Mutations at the interface of a minibinder with Mycoplasmopsis synoviae thiol peroxidase

The surface of Mycoplasmopsis synoviae thiol peroxidase covered by the binder consisted mostly of loops, with aromatic and aliphatic side chains lying among charged ones. The 75-residue binder laid its first helix across this surface, with further contacts from its second and third. All structures and binding outcomes described here came from computation rather than experiment.

Target sequence: MKVKFGDKELTLNGLAPKHGDKVEAKGALAGSFDQVKFDNKGKMTVLSTFPSIDTKVCDLQVGKLAHLSEKYTDFNFVSFSLDLPPALADYKANHPTGRVEMYSDYFDKKTVSSLGMLINELQLATRAVFVLDKENKLVYSEVKDQVKDQVDFDALEEVLKKY

Starting binder sequence: HEEEEEEDEEDEEEWRAFLKVRLRAYIFVYLEENGLINEGNVREIMDIFKSMSLEELEELYEEMEREEREREKKQ

Predicted starting complex, target first:
């Protein structure tokens, strides 16, 4: 699958999961190097990916997720990127992240690659958002064709309203 | 003019950020695999690339890719 950054053509390691596919996720939470399996605690989940928290587009993405996370408290909100856990901890210390739990996939990239969201040329996550049901099965996805473009948060919120 | 120049500056800054993230992760995983991680060098990894230009980062990135290819050949 191909995506763009400006005029640069990039390739993803696979295809996004299909509706109803089970998603398993793990990583290191901000500030820790321990690998932790994501446990949805019986809730639906918004899971978002992005290349790097150090960019303007990613910063805005997390801010929008943070806002939604405080509005839709019946959902988990999690992010996965290849930023190291200390970078995520610094980000959380200096920005409003709401209820978003920020995971690093730095160790083996398996969460991002299992979603088909790993950019081969950069070994970073592309920009995407997924909604998972209470059994971690996919019910919604948006994978950006242009990595520079922001997630459609209006479309995401319409999905969240259904549940 | 200003809009185009501002967009190019943002693209470069994003690309620099991408290269830094990948390089930090590469160094960190290498140190972790060799049992060399401690609180001091985690901080050094986070800071090492802050002031580097895009050209410097691209050179390091190419070196990293070359090293990864050489390790794969030996396996």
């Amino acid at each position: 699958m191909k995506v763009k950054f400006g005029d640069k053509e990039l390739t993803l390691n696979g295809l996004a999961p299909k509706h109803g596919d089970k998603v398993e996720a793990k990583g290191a939470l901000a500030g820790s190097f321990d690998q932790v399996k994501f446990d949805n605690k019986g809730k639906m989940t918004v899971l978002s990916t992005f290349p790097s928290i150090d960019t303007k587009v990613c910063d805005l993405q997390v801010g929008k997720l943070a806002h939604l996370s405080e509005k839709y408290t019946d959902f988990n909100f999690v992010s996965f990127s290849l930023d190291l856990p200390p970078a995520l901890a610094d980000y959380k210390a200096n920005h409003p992240t709401g209820r978003v739990e920020m995971y690093s996939d730095y160790f083996d990239k398996k969460t991002v690659s299992s979603l088909g969201m790993l950019i081969n040329e950069l070994q970073l996550a592309t920009r995407a958002v997924f909604v998972l049901d209470k059994e971690n099965k996919l019910v919604y996805s948006e994978v950006k064709d242009q990595v520079k473009d922001q997630v459609d948060f209006d479309a995401l919120e319409e999905v969240l309203k259904k549940y | 003019h200003e809009e185009e120049e501002e967009e190019d500056e943002e693209d470069e800054e994003e690309w620099r950020a991408f290269l830094k993230v990948r390089l930090r992760a590469y160094i960190f995983v290498y140190l972790e695999e060799n049992g060399l991680i401690n609180e001091g060098n985690v901080r050094e990894i986070m800071d090492i690339f802050k002031s580097m230009s895009l050209e410097e980062l691209e050179e390091l990135y190419e070196e990293m890719e070359r090293e990864e290819r050489e390790r794969e050949k030996k396996q």

Each candidate was made from, and compared with, the best design so far, termed the reference.

(1) Binder Phe18, on the first helix, lay against target Phe5, Pro51, Ser52, Thr55, Leu122 and Leu124. Mutating Phe18 to Ile was predicted to lower affinity. Isoleucine kept Phe5 and both leucines but lost Pro51, Ser52 and Thr55, suggesting that the larger ring was needed to span the site.

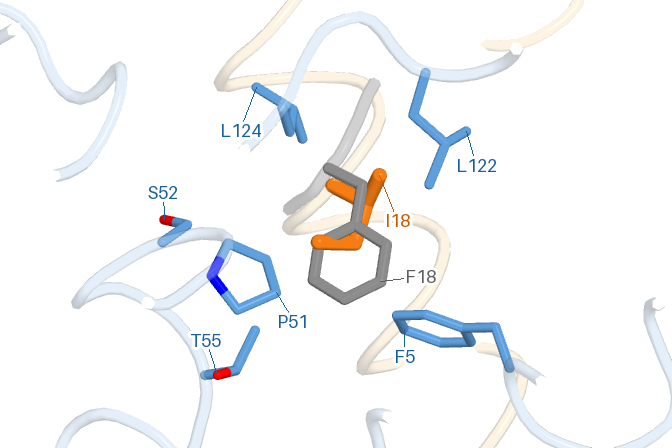
Phe18 to Ile, with the old side chain in gray, the new in orange, and target Phe5, Pro51, Ser52, Thr55, Leu122 and Leu124 in blue. The close-ups each come from a single predicted structure, whose polar contacts are dashed; the text counts only contacts that most of the models share.

(2) The next candidate changed binder Phe28 to Leu, farther along the helix, where the ring met target Phe33, Leu84 and Tyr106. Relative to the reference, computed affinity was lowered. Leucine reached the same residues, but probably fitted this partly aromatic patch less well than a broad, flat ring.

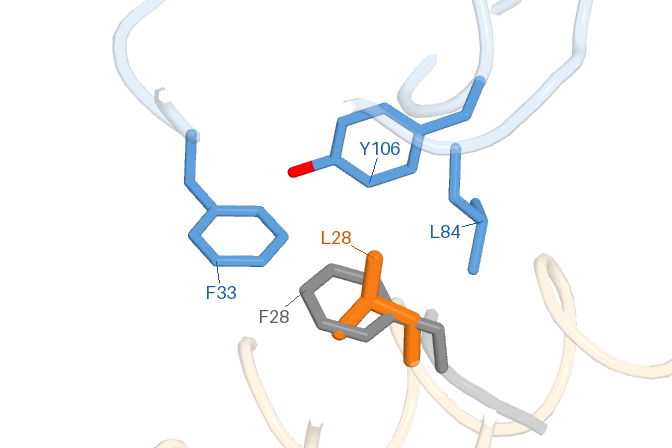
Phe28 to Leu, with target Phe33, Leu84 and Tyr106.

(3) Binder Glu10 formed a salt bridge with target Lys56. The prediction was that Glu10 to Met weakened binding. Methionine gave up the bridge and settled against target Phe5, while binder Trp15 lost contact with target Phe5 and Lys8. The new hydrophobic contact may therefore have come at the expense of existing packing.

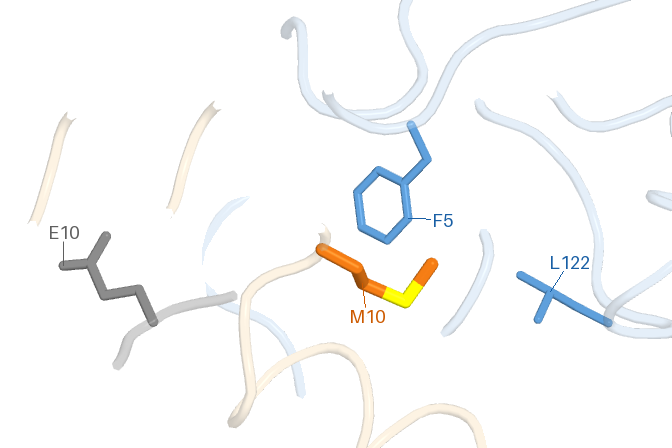
Glu10 to Met, with the old binder laid onto the new pose, beside target Phe5 and Leu122.

(4) Binder Glu14, a helical turn from Phe18, rested on target Phe5 and Thr55. By the model's reckoning, the Glu14 to Arg variant was a far weaker binder than the reference. It could not be placed reliably on the target, so its contacts were unknown. A long, positive side chain may have been repelled by nearby target Lys148.

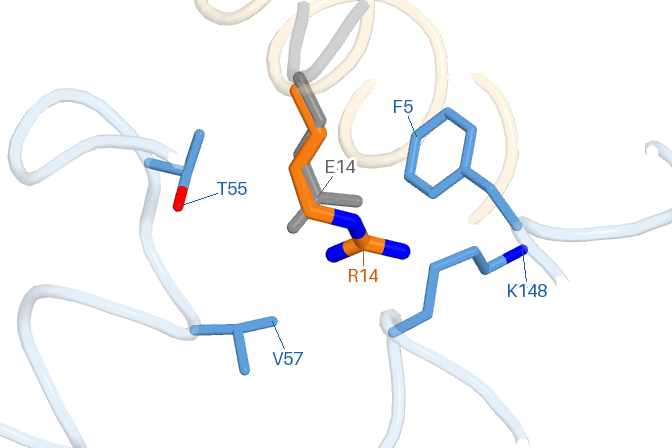
Glu14 to Arg, with target Phe5, Thr55, Val57 and Lys148.

(5) Glu14 to His in the binder, at the same contact with target Phe5 and Thr55, was expected to lower affinity. Histidine retained both partners, although the distant hydrogen bond from binder Glu32 to target Tyr106 disappeared. The ring may have shifted the helix, but the local contacts did not explain the result.

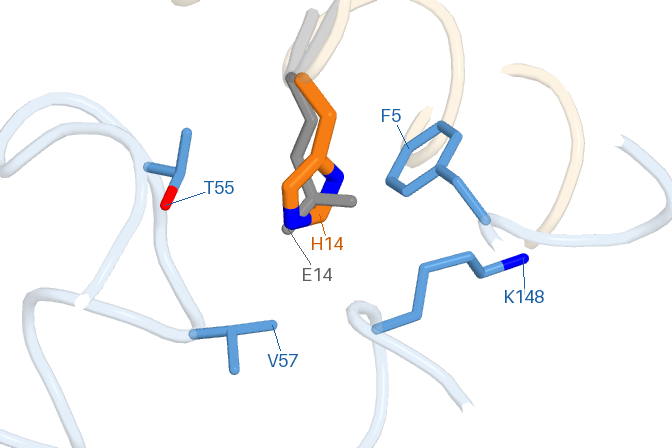
Glu14 to His, with target Phe5, Thr55, Val57 and Lys148.

(6) Binder Glu14 to Leu made the side chain facing target Phe5 and Thr55 hydrophobic. Compared with the reference, predicted affinity was reduced. Leucine touched both residues and also target Lys148, but binder Phe18 lost Thr55, binder Met46 lost target Leu84, and the salt bridge to target Lys56 broke. Branched bulk here possibly disturbed the seating of the binder.

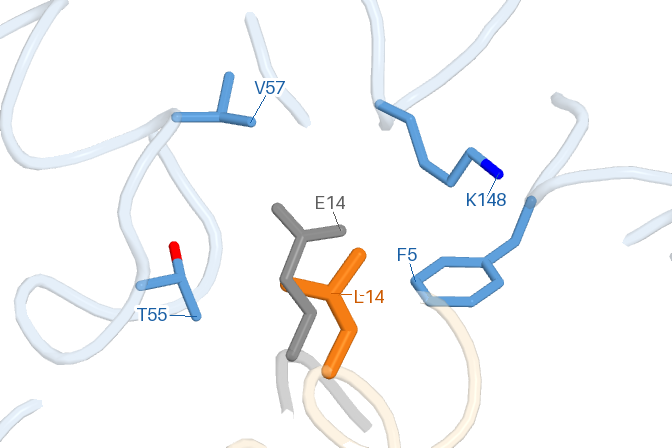
Glu14 to Leu, with target Phe5, Thr55, Val57 and Lys148.

(7) Binder Tyr61, on the third helix, formed a hydrogen bond to the backbone of target Glu121. The calculation suggested that Tyr61 to Asp left binding about unchanged. Aspartate made no persistent target contact, but binder Arg22 took up a hydrogen bond to the Glu121 backbone, perhaps compensating. The mutation was not retained.

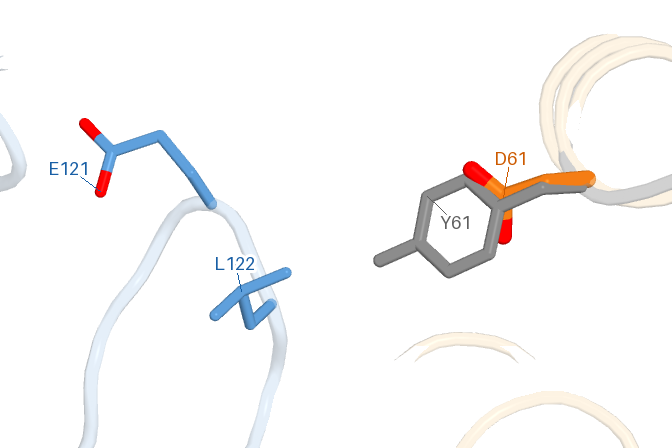
Tyr61 to Asp, with target Glu121 and Leu122.

(8) Binder Glu14 to Gln removed the charge beside target Phe5 and Thr55 while nearly preserving shape. As modelled, this variant bound about as well as the reference, which stayed in place. Glutamine kept both contacts, implying that the negative charge was dispensable.

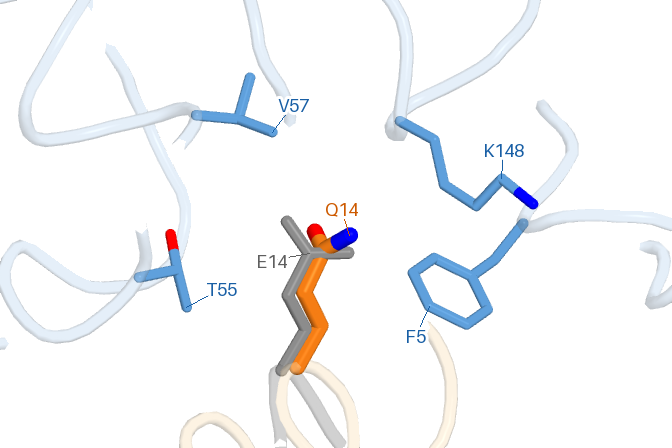
Glu14 to Gln, with target Phe5, Thr55, Val57 and Lys148.

(9) Binder Phe28 to Gln, replacing the ring against target Phe33, Leu84 and Tyr106, was expected to lower affinity greatly. No dependable bound arrangement emerged. A polar amide was presumably a poor substitute on a patch suited to hydrophobic packing.

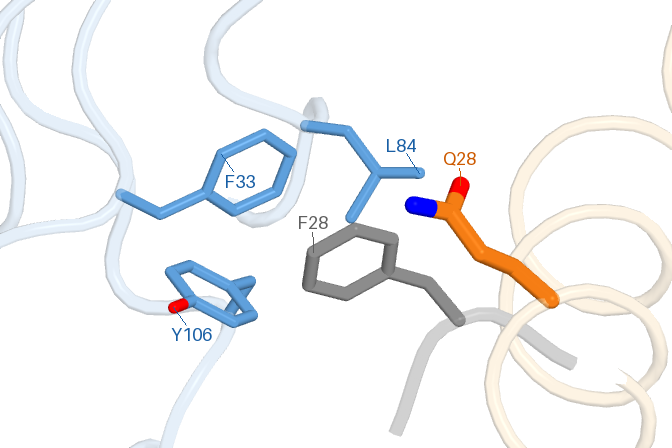
Phe28 to Gln, with target Phe33, Leu84 and Tyr106.

(10) Binder Asp11 to Asn altered a first-helix residue that lay against target Lys148 and formed a salt bridge with it. Computed affinity was neither appreciably raised nor lowered, and the reference was kept. Asparagine stayed against the lysine and made a hydrogen bond to it, which apparently served as well as the charge pair.

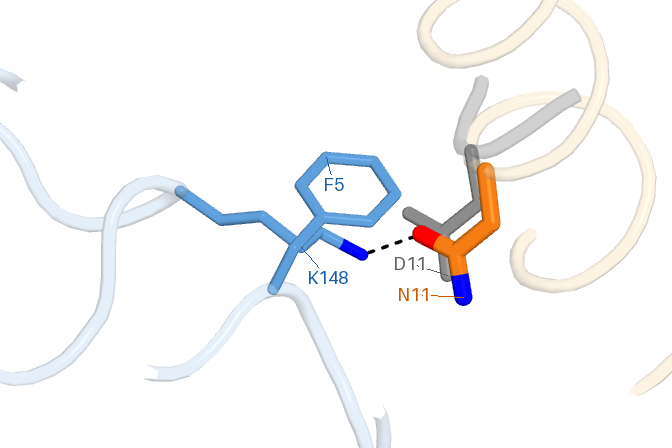
Asp11 to Asn, with target Phe5 and Lys148.

(11) Binder Phe28 to Lys put a charge where the ring had met target Phe33, Leu84 and Tyr106. The prediction was that this weakened binding severely. The complex was too uncertain for contacts to be assigned. The cost of burying a charge was a likely cause, consistent with polar glutamine also faring worse than nonpolar leucine.

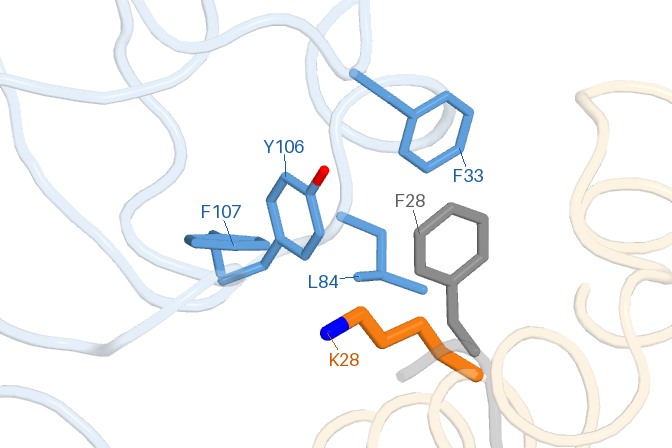
Phe28 to Lys, with target Phe33, Leu84, Tyr106 and Phe107.

(12) Binder Ala25, a turn before Phe28, only grazed target Leu84. By the model's reckoning, the Ala25 to Val variant was a stronger binder than the reference. Valine packed against target Leu84 and Tyr106, probably filling space that alanine had left open. The gain came although binder Glu10 lost its bridge to target Lys56 and binder Val21 lost target Leu82. This candidate became the reference, and Val25 was carried forward.

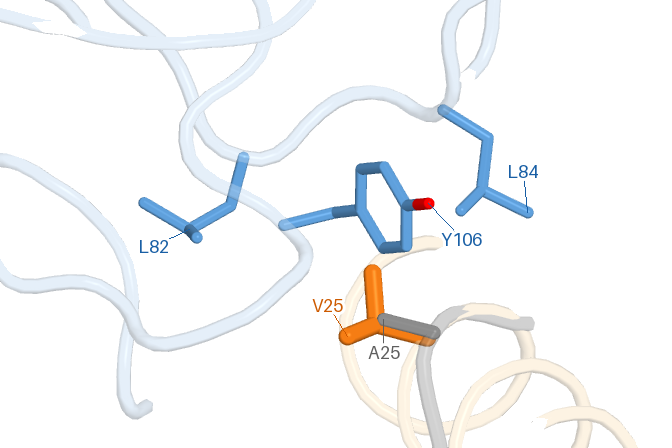
Ala25 to Val, with target Leu82, Leu84 and Tyr106.

(13) Binder Ala17 made only glancing contact with target Ser52, Asp54 and Thr55. Ala17 to Lys was expected to leave affinity essentially intact, and was not adopted. Lysine lay along Asp54 and Thr55 and formed a hydrogen bond to the Asp54 backbone. The cost of ordering and partly desolvating a flexible side chain may have cancelled these additions.

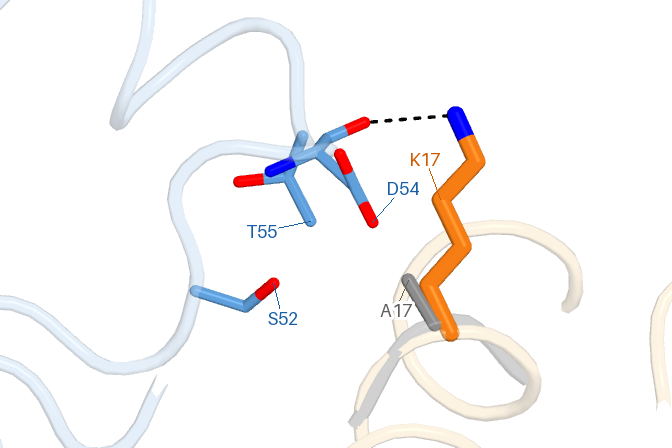
Ala17 to Lys, with target Ser52, Asp54 and Thr55.

(14) Binder Glu14 to Ala shortened the side chain on target Phe5 and Thr55 to a methyl group. Relative to the reference, predicted affinity was about the same, and glutamate was kept. Alanine held Phe5 but not Thr55, and the bridge from binder Glu10 to target Lys56 returned. Position 14 thus seemed to require neither length nor negative charge.

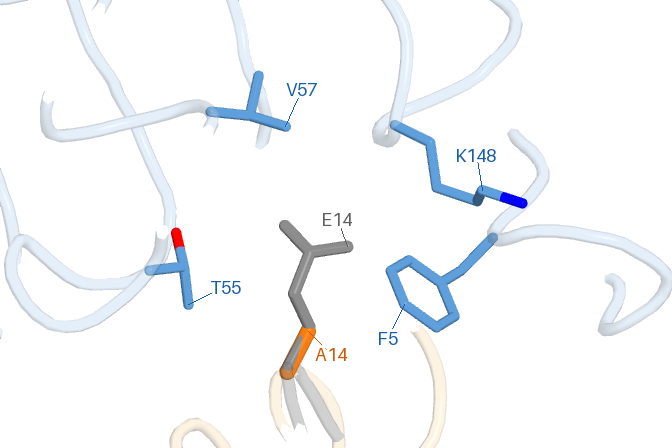
Glu14 to Ala, with target Phe5, Thr55, Val57 and Lys148.

(15) Binder Tyr30, on the first helix, had no lasting contact with the target. The calculation indicated that Tyr30 to Phe left binding much as it was. Phenylalanine likewise stayed out of the interface, so the hydroxyl probably mattered little to it. The reference was unchanged.

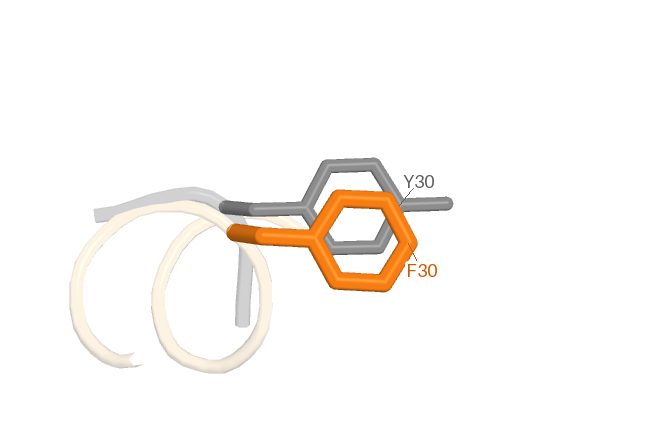
Tyr30 to Phe, with no target residue close enough to be drawn.

(16) Binder Val25 to Leu enlarged the side chain resting on target Leu84 and Tyr106. As modelled, this variant was a weaker binder than the reference. Leucine kept Tyr106 but lost Leu84, and binder Val29 and Glu32 lost their packing and hydrogen bond, respectively, with Tyr106. The space apparently suited something larger than alanine but shorter than leucine.

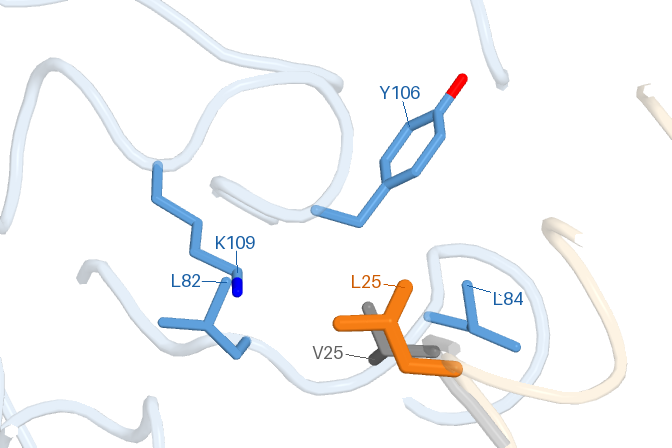
Val25 to Leu, with target Leu82, Leu84, Tyr106 and Lys109.

(17) Glu14 to Lys in the binder, at the contact with target Phe5 and Thr55, was expected to lower affinity sharply. As with arginine, no trustworthy complex was obtained. Since glutamine and alanine were tolerated, the likely cause was the arrival of a long, positive side chain near target Lys148 rather than the loss of the acid.

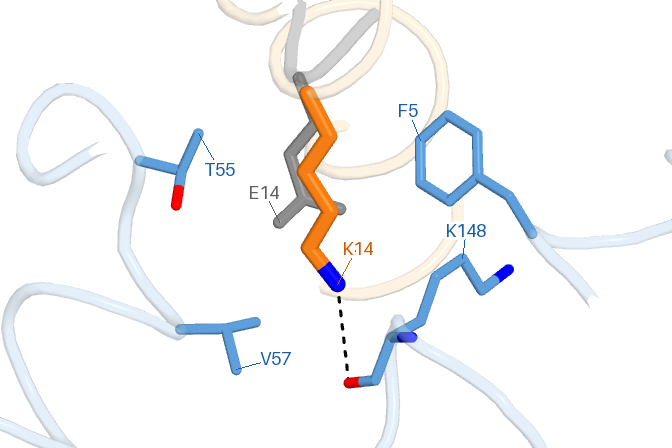
Glu14 to Lys, with target Phe5, Thr55, Val57 and Lys148.

(18) Binder Glu32 to Gln neutralized a residue late in the first helix that formed a hydrogen bond to target Tyr106 and touched target Phe107. Relative to the reference, predicted affinity was greatly raised. Glutamine kept the hydrogen bond and packed against Tyr106 instead of Phe107. Binder Glu14 gained a hydrogen bond to target Thr55, and binder Val21 and Val25 reached target Ser52 and Leu82, respectively, while binder Tyr61 lost its bond to target Glu121. A neutral amide may have been easier to bury beside the aromatic ring, letting the helix settle better. This candidate became the reference.

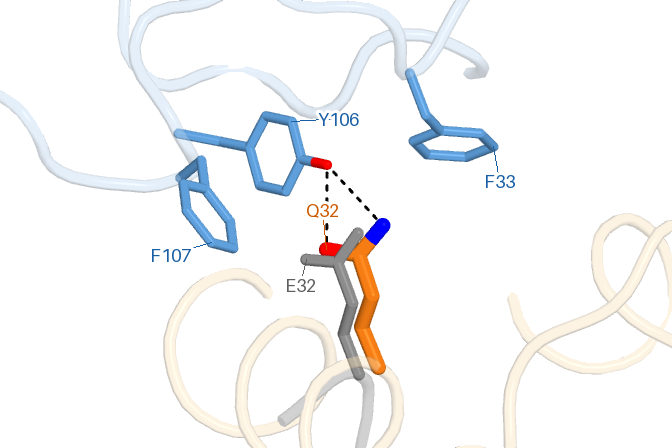
Glu32 to Gln, with target Phe33, Tyr106 and Phe107.

The best design overall combined Ala25 to Val with Glu32 to Gln. It was predicted to bind far better than the starting design, and its interface was modelled with confidence.

Final binder sequence: HEEEEEEDEEDEEEWRAFLKVRLRVYIFVYLQENGLINEGNVREIMDIFKSMSLEELEELYEEMEREEREREKKQ

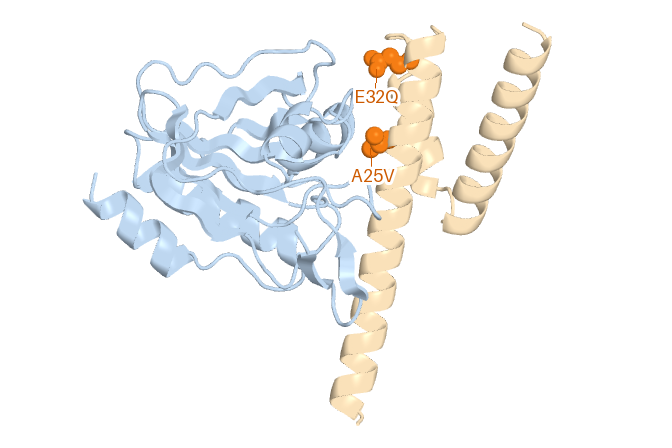
The final complex, with the target in pale blue, the binder in pale orange, and the changed side chains, Val25 and Gln32, as orange spheres.

Taken together, the predictions favored a helix joining two hydrophobic patches on the target. Around target Phe5, Leu122 and Leu124, they preferred phenylalanine to isoleucine at binder position 18, with Trp15 packed alongside. Around target Phe33, Leu84 and Tyr106, they favored an aromatic ring at binder position 28, a compact valine at 25 and a neutral, hydrogen-bonding amide at 32. Binder Val42, Met46 and Phe49 added packing there, and binder Arg24 and Arg43 formed salt bridges with target Asp54 and Asp90, respectively, although neither these residues nor Trp15 were varied.

Binder position 14 accepted glutamate, glutamine or alanine, and the single mutations at 11, 17, 30 and 61 made little computed difference. The predictions weighed most heavily against arginine or lysine at 14 and polar or charged residues at 28, and less heavily against histidine or leucine at 14, leucine at 25 or 28, and methionine at 10.